# Substitutions in a minibinder against an SCP2 domain-containing protein

The target is an SCP2 domain-containing protein from Halobacteriales.

Target sequence: MSDELITRVEDTLDKDEEQLKEDLPELLDDIEGQEEELISENPDLFAQVIGRMGDIDIAGFYEDEPEAGDQFQDLLWTGVNMLVEENPEIKDQIAANITANFEADDCPMEGHLDVDADEETITGGSGTVSDADLTLSGPADTLTGLITGGIDPVQGFMQQQYELDGSVQKGTQLASVMGEITDNVPN

Starting binder sequence: SRERERQRIELAANFVESAPDDDDPEDQRLIRRFRELYRRYERGELSADEFRRLVDLARRAIERFYQ

Predicted complex (target, then binder):
Amino acid sequence: MSDELITRVEDTLDKDEEQLKEDLPELLDDIEGQEEELISENPDLFAQVIGRMGDIDIAGFYEDEPEAGDQFQDLLWTGVNMLVEENPEIKDQIAANITANFEADDCPMEGHLDVDADEETITGGSGTVSDADLTLSGPADTLTGLITGGIDPVQGFMQQQYELDGSVQKGTQLASVMGEITDNVPN
Amino acid sequence: SRERERQRIELAANFVESAPDDDDPEDQRLIRRFRELYRRYERGELSADEFRRLVDLARRAIERFYQ
């Protein structure tokens, strides 16, 4: 990854929330195809990119720039996959196969994830898949918070912040696995 | 809705199954009461009043054992 791209990422991350939202589509486009290099060579910078996405109006971003939204999902799930591959403690917690969709109700955001117990991997991406075990639906900022750890999935469910269709048991298992990822990030 | 209430019951069942073994009499009573109604719920044997009681027990169990 070039020093110029790293500098652009750093400069973009320093902007206020409205300017960040305006500049993110070009930044994500520049990162496209280099996600693994960013994550492996600059993990702190990657974490800052993910953290700053929590500062913007996610639904408006996806409404205005759906392709950039999909690029963000690809970046996010690439990071999750690599973190799991590099952390045996997380791999040891993967004990069930789980496929989930997420569908926003306030913008075009759609995504999926797949926990594979045989491969001990977690992958995901934009768009829904058929035959998922469960679907989570709600506001885009809620769904993003469930993935990033900003929203407690049990409290969010009890407070009716999102809807679940499908397997509650696999939803509980998914929440446990994602919680292990959050607990092990500091590596 | 009735479906969300059923989802709460199923969620509570997961936390009751995983609850740590402790000597708190209130915890032991909550677990026993939940399990008794939950077994009958699985068989479709609850009255409407008993279902409402199970929904409330589920809320209490989640609040107690999730943390």

All structures and effects on binding described here are computed, and none has been tested by experiment.

## Q7R + R59I

The starting design is the first incumbent, the best design so far. Its Q7, on the first helix, rests against target F157 and V168 and hydrogen-bonds to the L164 backbone, while R59, on the third helix, lies against target M158. With Q7R + R59I in place, the binder is predicted to underperform the incumbent by a wide margin. No reliable pose emerges. Arginine may be too long for the space glutamine fills, though R59I could also contribute.

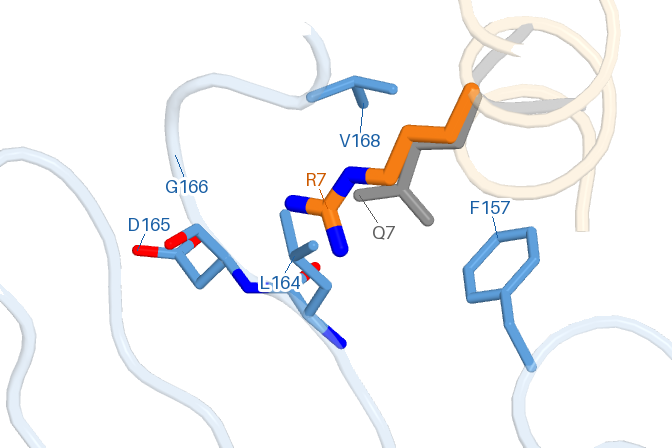
Q7R overlaid on the incumbent's pose near target F157, L164 and V168, with the old side chain gray, the new one orange and target residues blue. Dashes in these pictures mark polar contacts in a single prediction; the text follows the consensus of the predictions, so the two can differ.

## R4K + R59L

Binder R4 hydrogen-bonds to the backbone of target F157 and Y162, lies against F157 and Q160, and forms a salt bridge with E163; R59 touches target M158. The R4K + R59L variant is expected to bind less strongly than the incumbent. K4 keeps only the Q160 and Y162 contacts, and L59 merely grazes M158. Lysine retains the charge but lacks arginine's broad, flat group of hydrogen-bond donors, which may explain part of the loss.

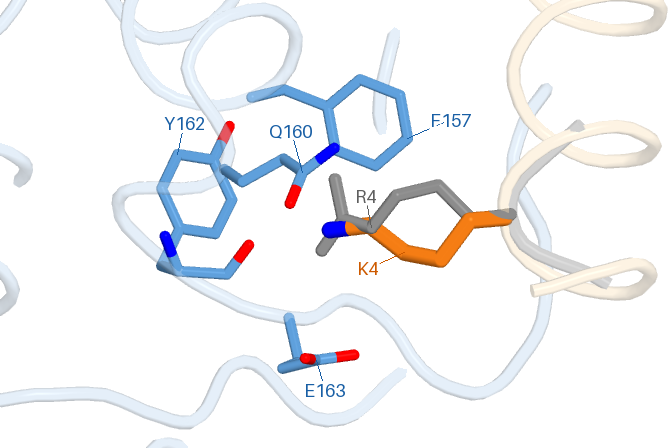
R4K beside target F157, Q160, Y162 and E163.

## L11Y + Y66L

Binder L11 sits against target F157 and V168. Y66, in the terminal loop, touches target V154 and D152 and hydrogen-bonds to the latter. Here L11Y + Y66L sharply lowers predicted binding, and the binder cannot be placed with confidence. Tyrosine may crowd the hydrophobic center, while leucine has no hydroxyl to offer the aspartate.

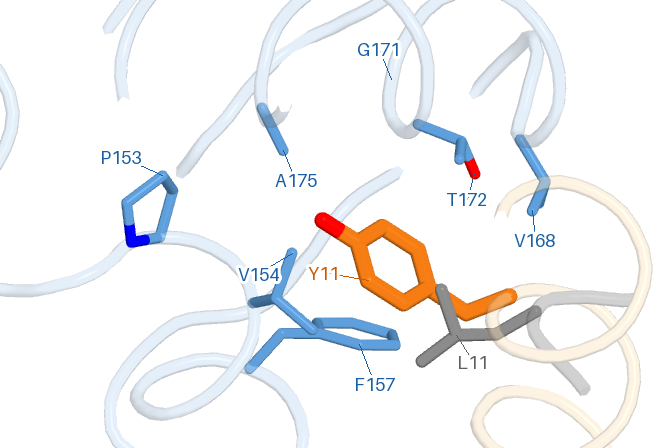
L11Y among target V154, F157, V168 and T172.

## N14R + Y66I

On the binder's first helix, N14 touches and hydrogen-bonds to target T172, while Y66 reaches target D152 and V154. The computed outcome of N14R + Y66I for engagement of the target is a large loss. The model yields no dependable complex. Isoleucine cannot reproduce the tyrosine's hydrogen bond, and arginine may overshoot a threonine that a short side chain already reaches.

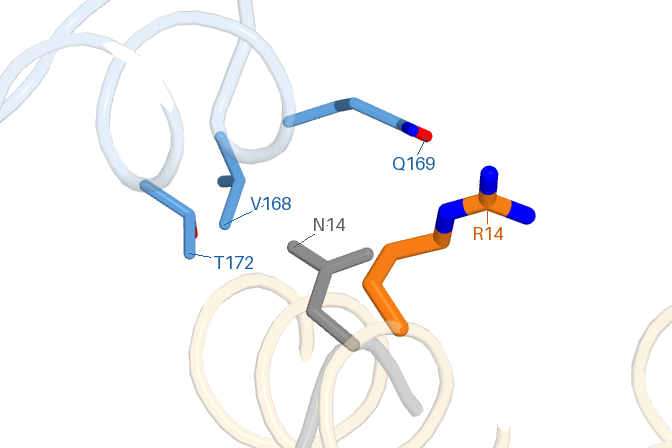
N14R overlaid on the incumbent's pose near target V168, Q169 and T172.

## R4E + F15L

Binder R4 pairs with target E163 and bonds to the nearby backbone, and F15 leans on target V154. Once R4E + F15L is made, the modeled interaction is severely undermined. E4 hydrogen-bonds to target Q160 but brings a negative charge close to E163, and L15 finds no lasting contact. Binder R8 gains a bond to the target M158 backbone as R59 leaves that residue. Repulsion and lost hydrophobic contact probably both count.

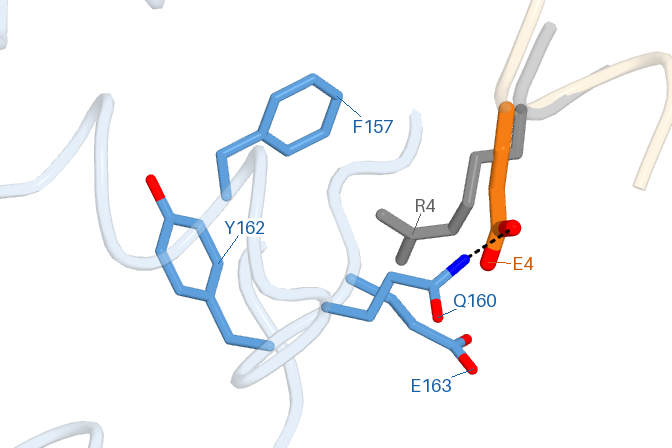
R4E beside target F157, Q160 and E163.

## N14Q + I62M

Binder N14 hydrogen-bonds to target T172, and I62, on the third helix, rests on target M158. N14Q + I62M likely makes a poorer binder than the incumbent. Q14 touches target Q169 and T172 but loses the hydrogen bond. M62 stays against M158, which gains contact with binder L11 and loses it with R59. Glutamine's extra methylene may carry the amide past its best bonding position.

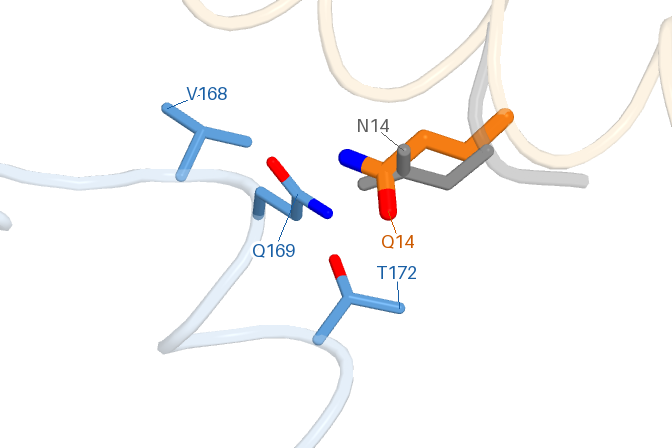
N14Q near target V168, Q169 and T172.

## R4S + R59Y + I62L + Y66L

Binder R4 engages target F157, Q160, Y162 and E163; R59 and I62 both meet M158; and Y66 contacts D152 and V154. With these four substitutions, the modeled binder appears to fall far short of the incumbent. Its position on the target is unresolved. Serine and leucine plausibly give up polar anchors at positions 4 and 66, but no single change can be blamed.

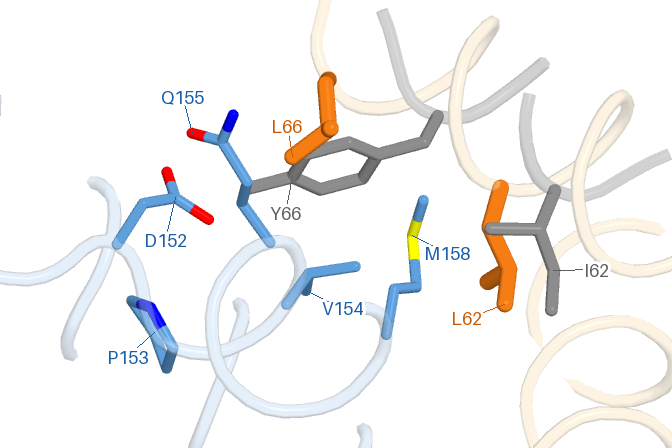
Y66L and I62L near target D152, V154 and M158.

## R4K + Q7I + N14S + F15T

Along the binder's first helix, R4 pairs with target E163, Q7 bonds to the L164 backbone, N14 bonds to T172, and F15 touches V154. This variant is predicted to bind less strongly than the incumbent.

The pose shifts. K4 retains target F157 and the E163 salt bridge, and I7 still meets F157 and V168, but neither bonds to the target backbone. S14 only brushes target S176, and T15 has no stable partner. Binder E10 moves from V168 to T172, while E3 reaches V168 and approaches the like-charged target D165. The lost hydrogen bonds may be what holds the helix in register.

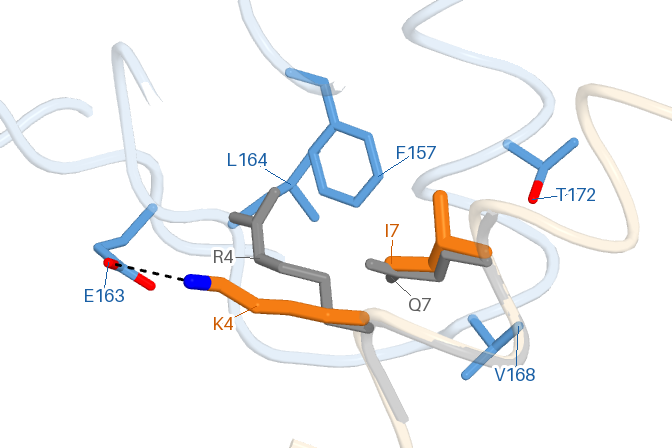
R4K and Q7I near target F157, E163, L164 and V168, with the old binder overlaid on the new pose.

## R4E + E10M + L11G + N14H

Binder R4 forms the salt bridge to target E163, E10 and L11 flank V168, L11 also meets F157, and N14 bonds to T172. Here the four substitutions greatly lower computed binding, leaving no credible pose. Glycine removes a central hydrophobic side chain and tends to destabilize helices, while glutamate probably repels E163 again.

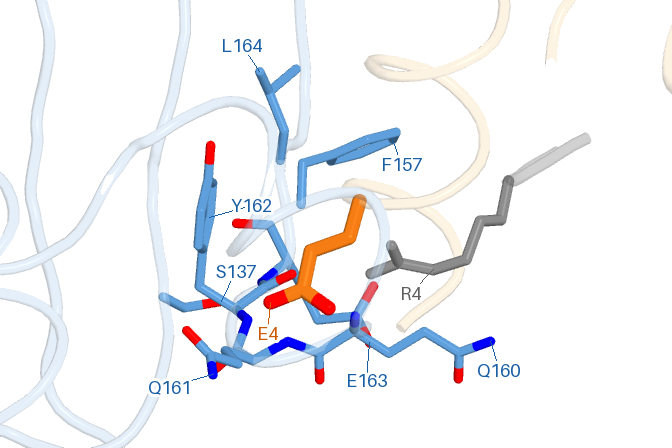
R4E overlaid on the incumbent's pose near target F157, Q160 and E163.

## Q7V + L11V

Binder Q7 and L11, one helical turn apart, both lie against target F157 and V168, and Q7 also bonds to the L164 backbone. The predicted outcome of Q7V + L11V is a large loss of engagement. No binding mode is well supported. Valine is hydrophobic but short, favors helices less and has no side-chain hydrogen-bonding group, so nonpolar character alone seems insufficient here.

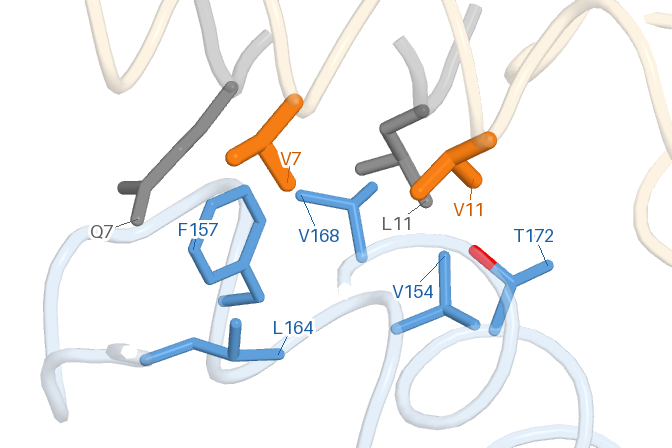
Q7V and L11V beside target F157, L164 and V168.

## E10G + N14Q

Binder E10 rests against target V168, and N14 bonds to target T172. Once E10G + N14Q is made, the predicted interaction is badly undermined, and the binder's placement becomes uncertain. N14Q retained a pose when paired with I62M, so suspicion falls on the glycine, which removes the side chain facing V168 and may loosen the helix.

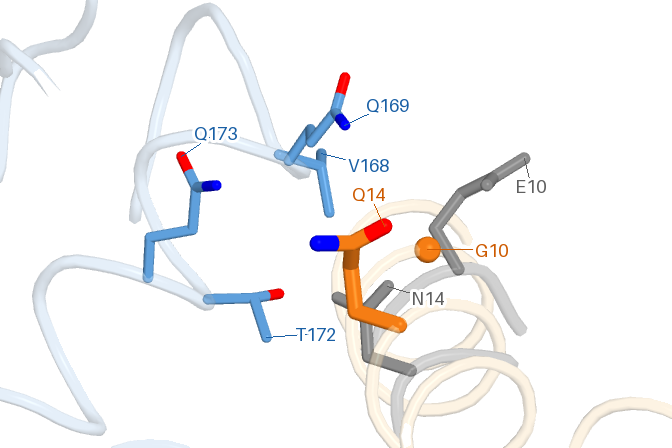
N14Q and E10G near target V168, Q169 and T172.

## E3R + R4Y + N14D + R60E

Binder E3 and R60 have no lasting contact with the target. R4 engages target F157, Q160, Y162 and E163, and N14 bonds to T172. E3R + R4Y + N14D + R60E likely makes a better binder than the incumbent, and all four substitutions are carried forward.

R3 forms a salt bridge with target D165. Y4 gives up E163 and Y162 but lies against F157 and Q160 and bonds to the backbone of F157 and M158. D14 keeps the T172 hydrogen bond, and E60 remains out of contact. Plausibly, position 3 now complements the acidic target strand while tyrosine supplies a flat surface and a donor, although the individual contributions cannot be separated.

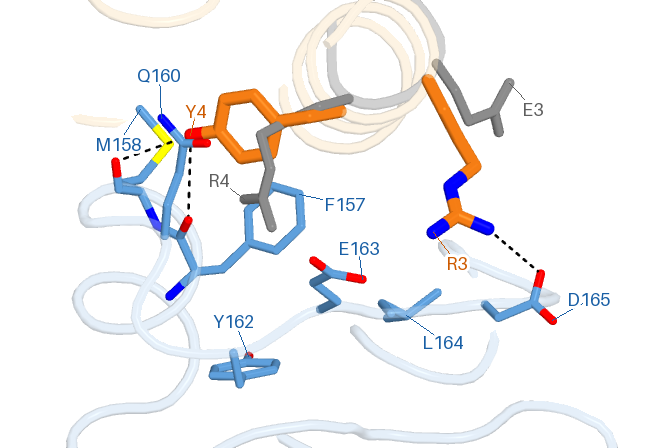
R4Y and E3R beside target F157, M158, Q160, E163 and D165.

## R8V + R39E

Binder R8 lies against target M158, whereas R39, on the second helix, has no steady partner on the target. With R8V + R39E in place, the binder is predicted to outbind the incumbent, and both substitutions are kept. V8 still touches M158, and E39 stays clear of the interface. A compact nonpolar side chain may suit methionine better than a flexible charged one, but the unchanged contacts leave the gain unexplained.

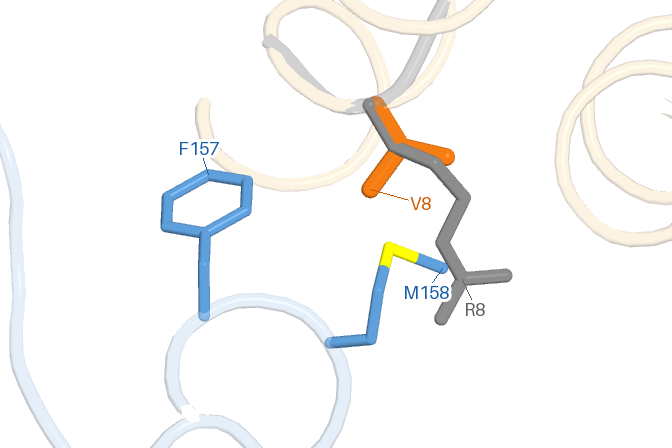
R8V beside target F157 and M158.

## Q7S + R59Y

Binder Q7 still bonds to the target L164 backbone beside F157 and V168, and R59 meets target M158. The Q7S + R59Y variant is expected to bind far less strongly than the incumbent, and it has no trustworthy pose. Serine is polar but probably too short to stand in for glutamine; the ring at position 59 may also fit poorly.

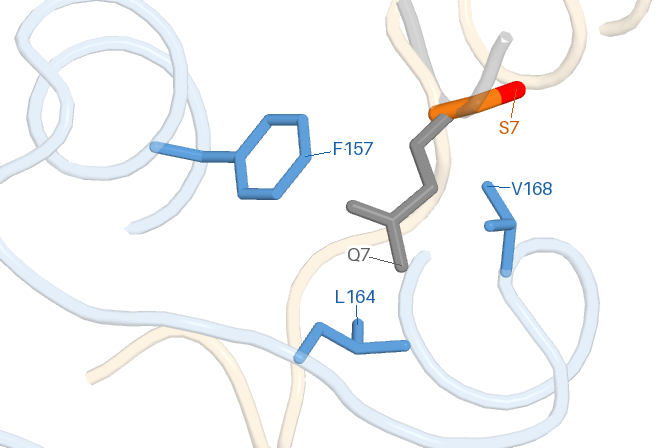
Q7S overlaid on the incumbent's pose near target F157, L164 and V168.

## Y4R + F15S

Binder Y4 touches target F157 and Q160 and bonds to the F157 and M158 backbone, while F15 contacts V154. Here Y4R + F15S steeply lowers predicted binding. R4 recovers its original contacts, including the E163 salt bridge, but S15 makes no persistent contact. Binder L11 moves from target F157 to V154, and Y66 no longer rests against D152. As with leucine and threonine, removing the ring at position 15 seems to leave V154 poorly covered, though reverting position 4 may also cost something.

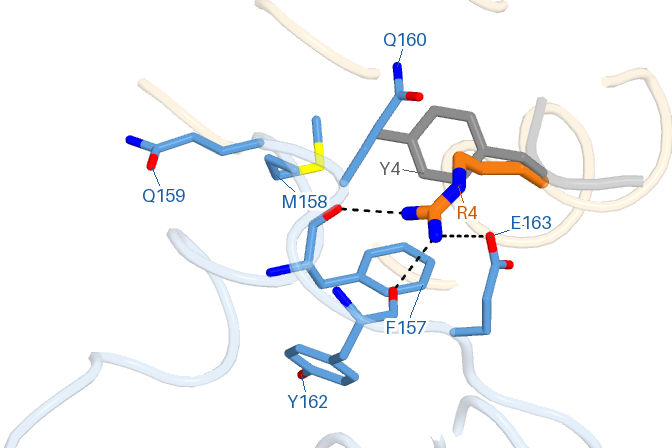
Y4R near target F157, M158, Y162 and E163.

## R3Q + Q7F + L11V + F15Y

In the incumbent, R3 pairs with target D165 and, like Q7, bonds to the L164 backbone. Binder Q7 and L11 touch target F157, Q7 also meets V168, and F15 touches V154. The modeled outcome of these substitutions is a large loss, with no convincing complex. Glutamine cannot form the salt bridge, phenylalanine cannot make the backbone bond, and valine shortens a central contact, so several causes are plausible.

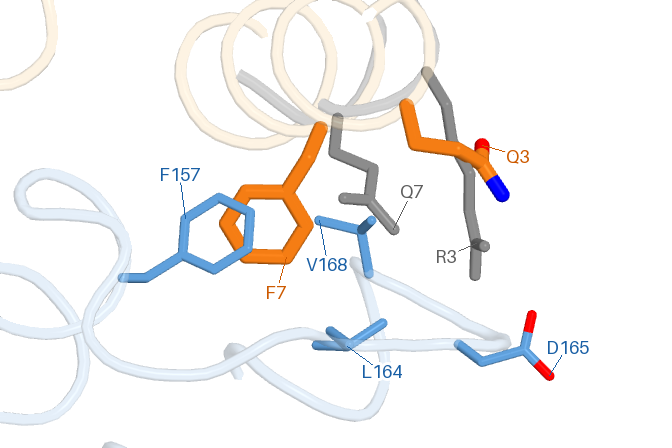
Q7F and R3Q overlaid on the incumbent's pose near target F157, L164, D165 and V168.

## F15Y + S18L

Binder F15 rests on target V154, and S18, a turn further along the helix, makes no regular target contact. Once F15Y + S18L is made, the predicted interaction is strengthened, and this variant becomes the incumbent. Y15 keeps V154 and also reaches target T172, while binder L11 regains contact with V168, which had lapsed. L18 has no steady contact. Tyrosine may help by extending the ring's reach, and leucine by stabilizing the helix. The preceding variant's loss therefore probably arose from substitutions other than F15Y.

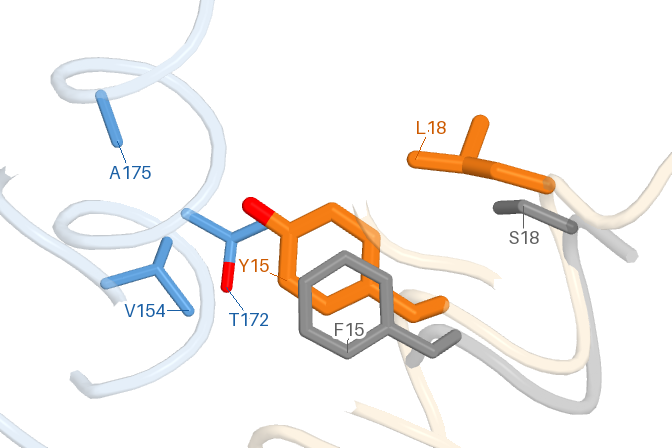
F15Y and S18L near target V154, T172 and A175.

## Q7E + L11N

Binder Q7 and L11 share target F157 and V168, with Q7 bonded to the L164 backbone. Q7E + L11N likely makes a far poorer binder than the incumbent. The model cannot settle on a pose. Glutamate keeps glutamine's shape but loses its amide donor, and both substitutions set groups that prefer water against a hydrophobic patch.

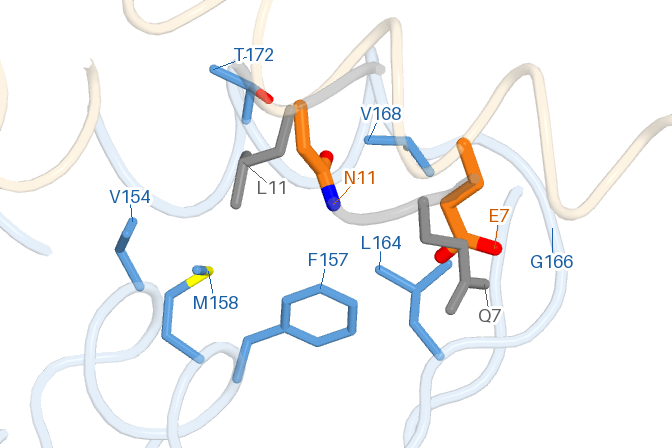
L11N and Q7E, with the variant overlaid on the incumbent's pose, near target F157, L164 and V168.

## E3R + R4Y + R8V + N14D + F15Y + S18L + R39E + R60E

The best design overall carries these substitutions. It is predicted to bind far better than the starting design, and its interface is modeled with confidence.

Final binder sequence: SRRYERQVIELAADYVELAPDDDDPEDQRLIRRFRELYERYERGELSADEFRRLVDLAREAIERFYQ

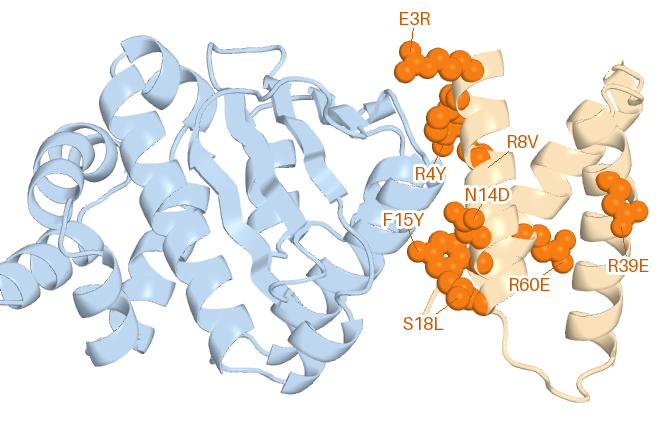
The final complex, with the target pale blue, the binder pale orange and side chains that differ from the start as orange spheres.

The predictions favor a binder whose first helix covers target F157 and V168 with glutamine at position 7, bonded to the L164 backbone, and leucine at position 11. Every variant altering either position fares worse, although always with other changes present. An aromatic residue at 15, tyrosine in the best design, covers target V154. Binder V8, R59 and I62 surround target M158, and E10 supports V168.

Around this core, the models favor arginine at 3 for target D165, tyrosine at 4 for the F157 and M158 backbone, a short hydrogen-bonding residue at 14 for T172, and tyrosine at 66 for D152. They disfavor an acidic residue at 4 near target E163, glycine at 10 or 11, smaller side chains at 15, longer ones at 14, and aliphatic replacements that forfeit the hydrogen bonds at 7 and 66.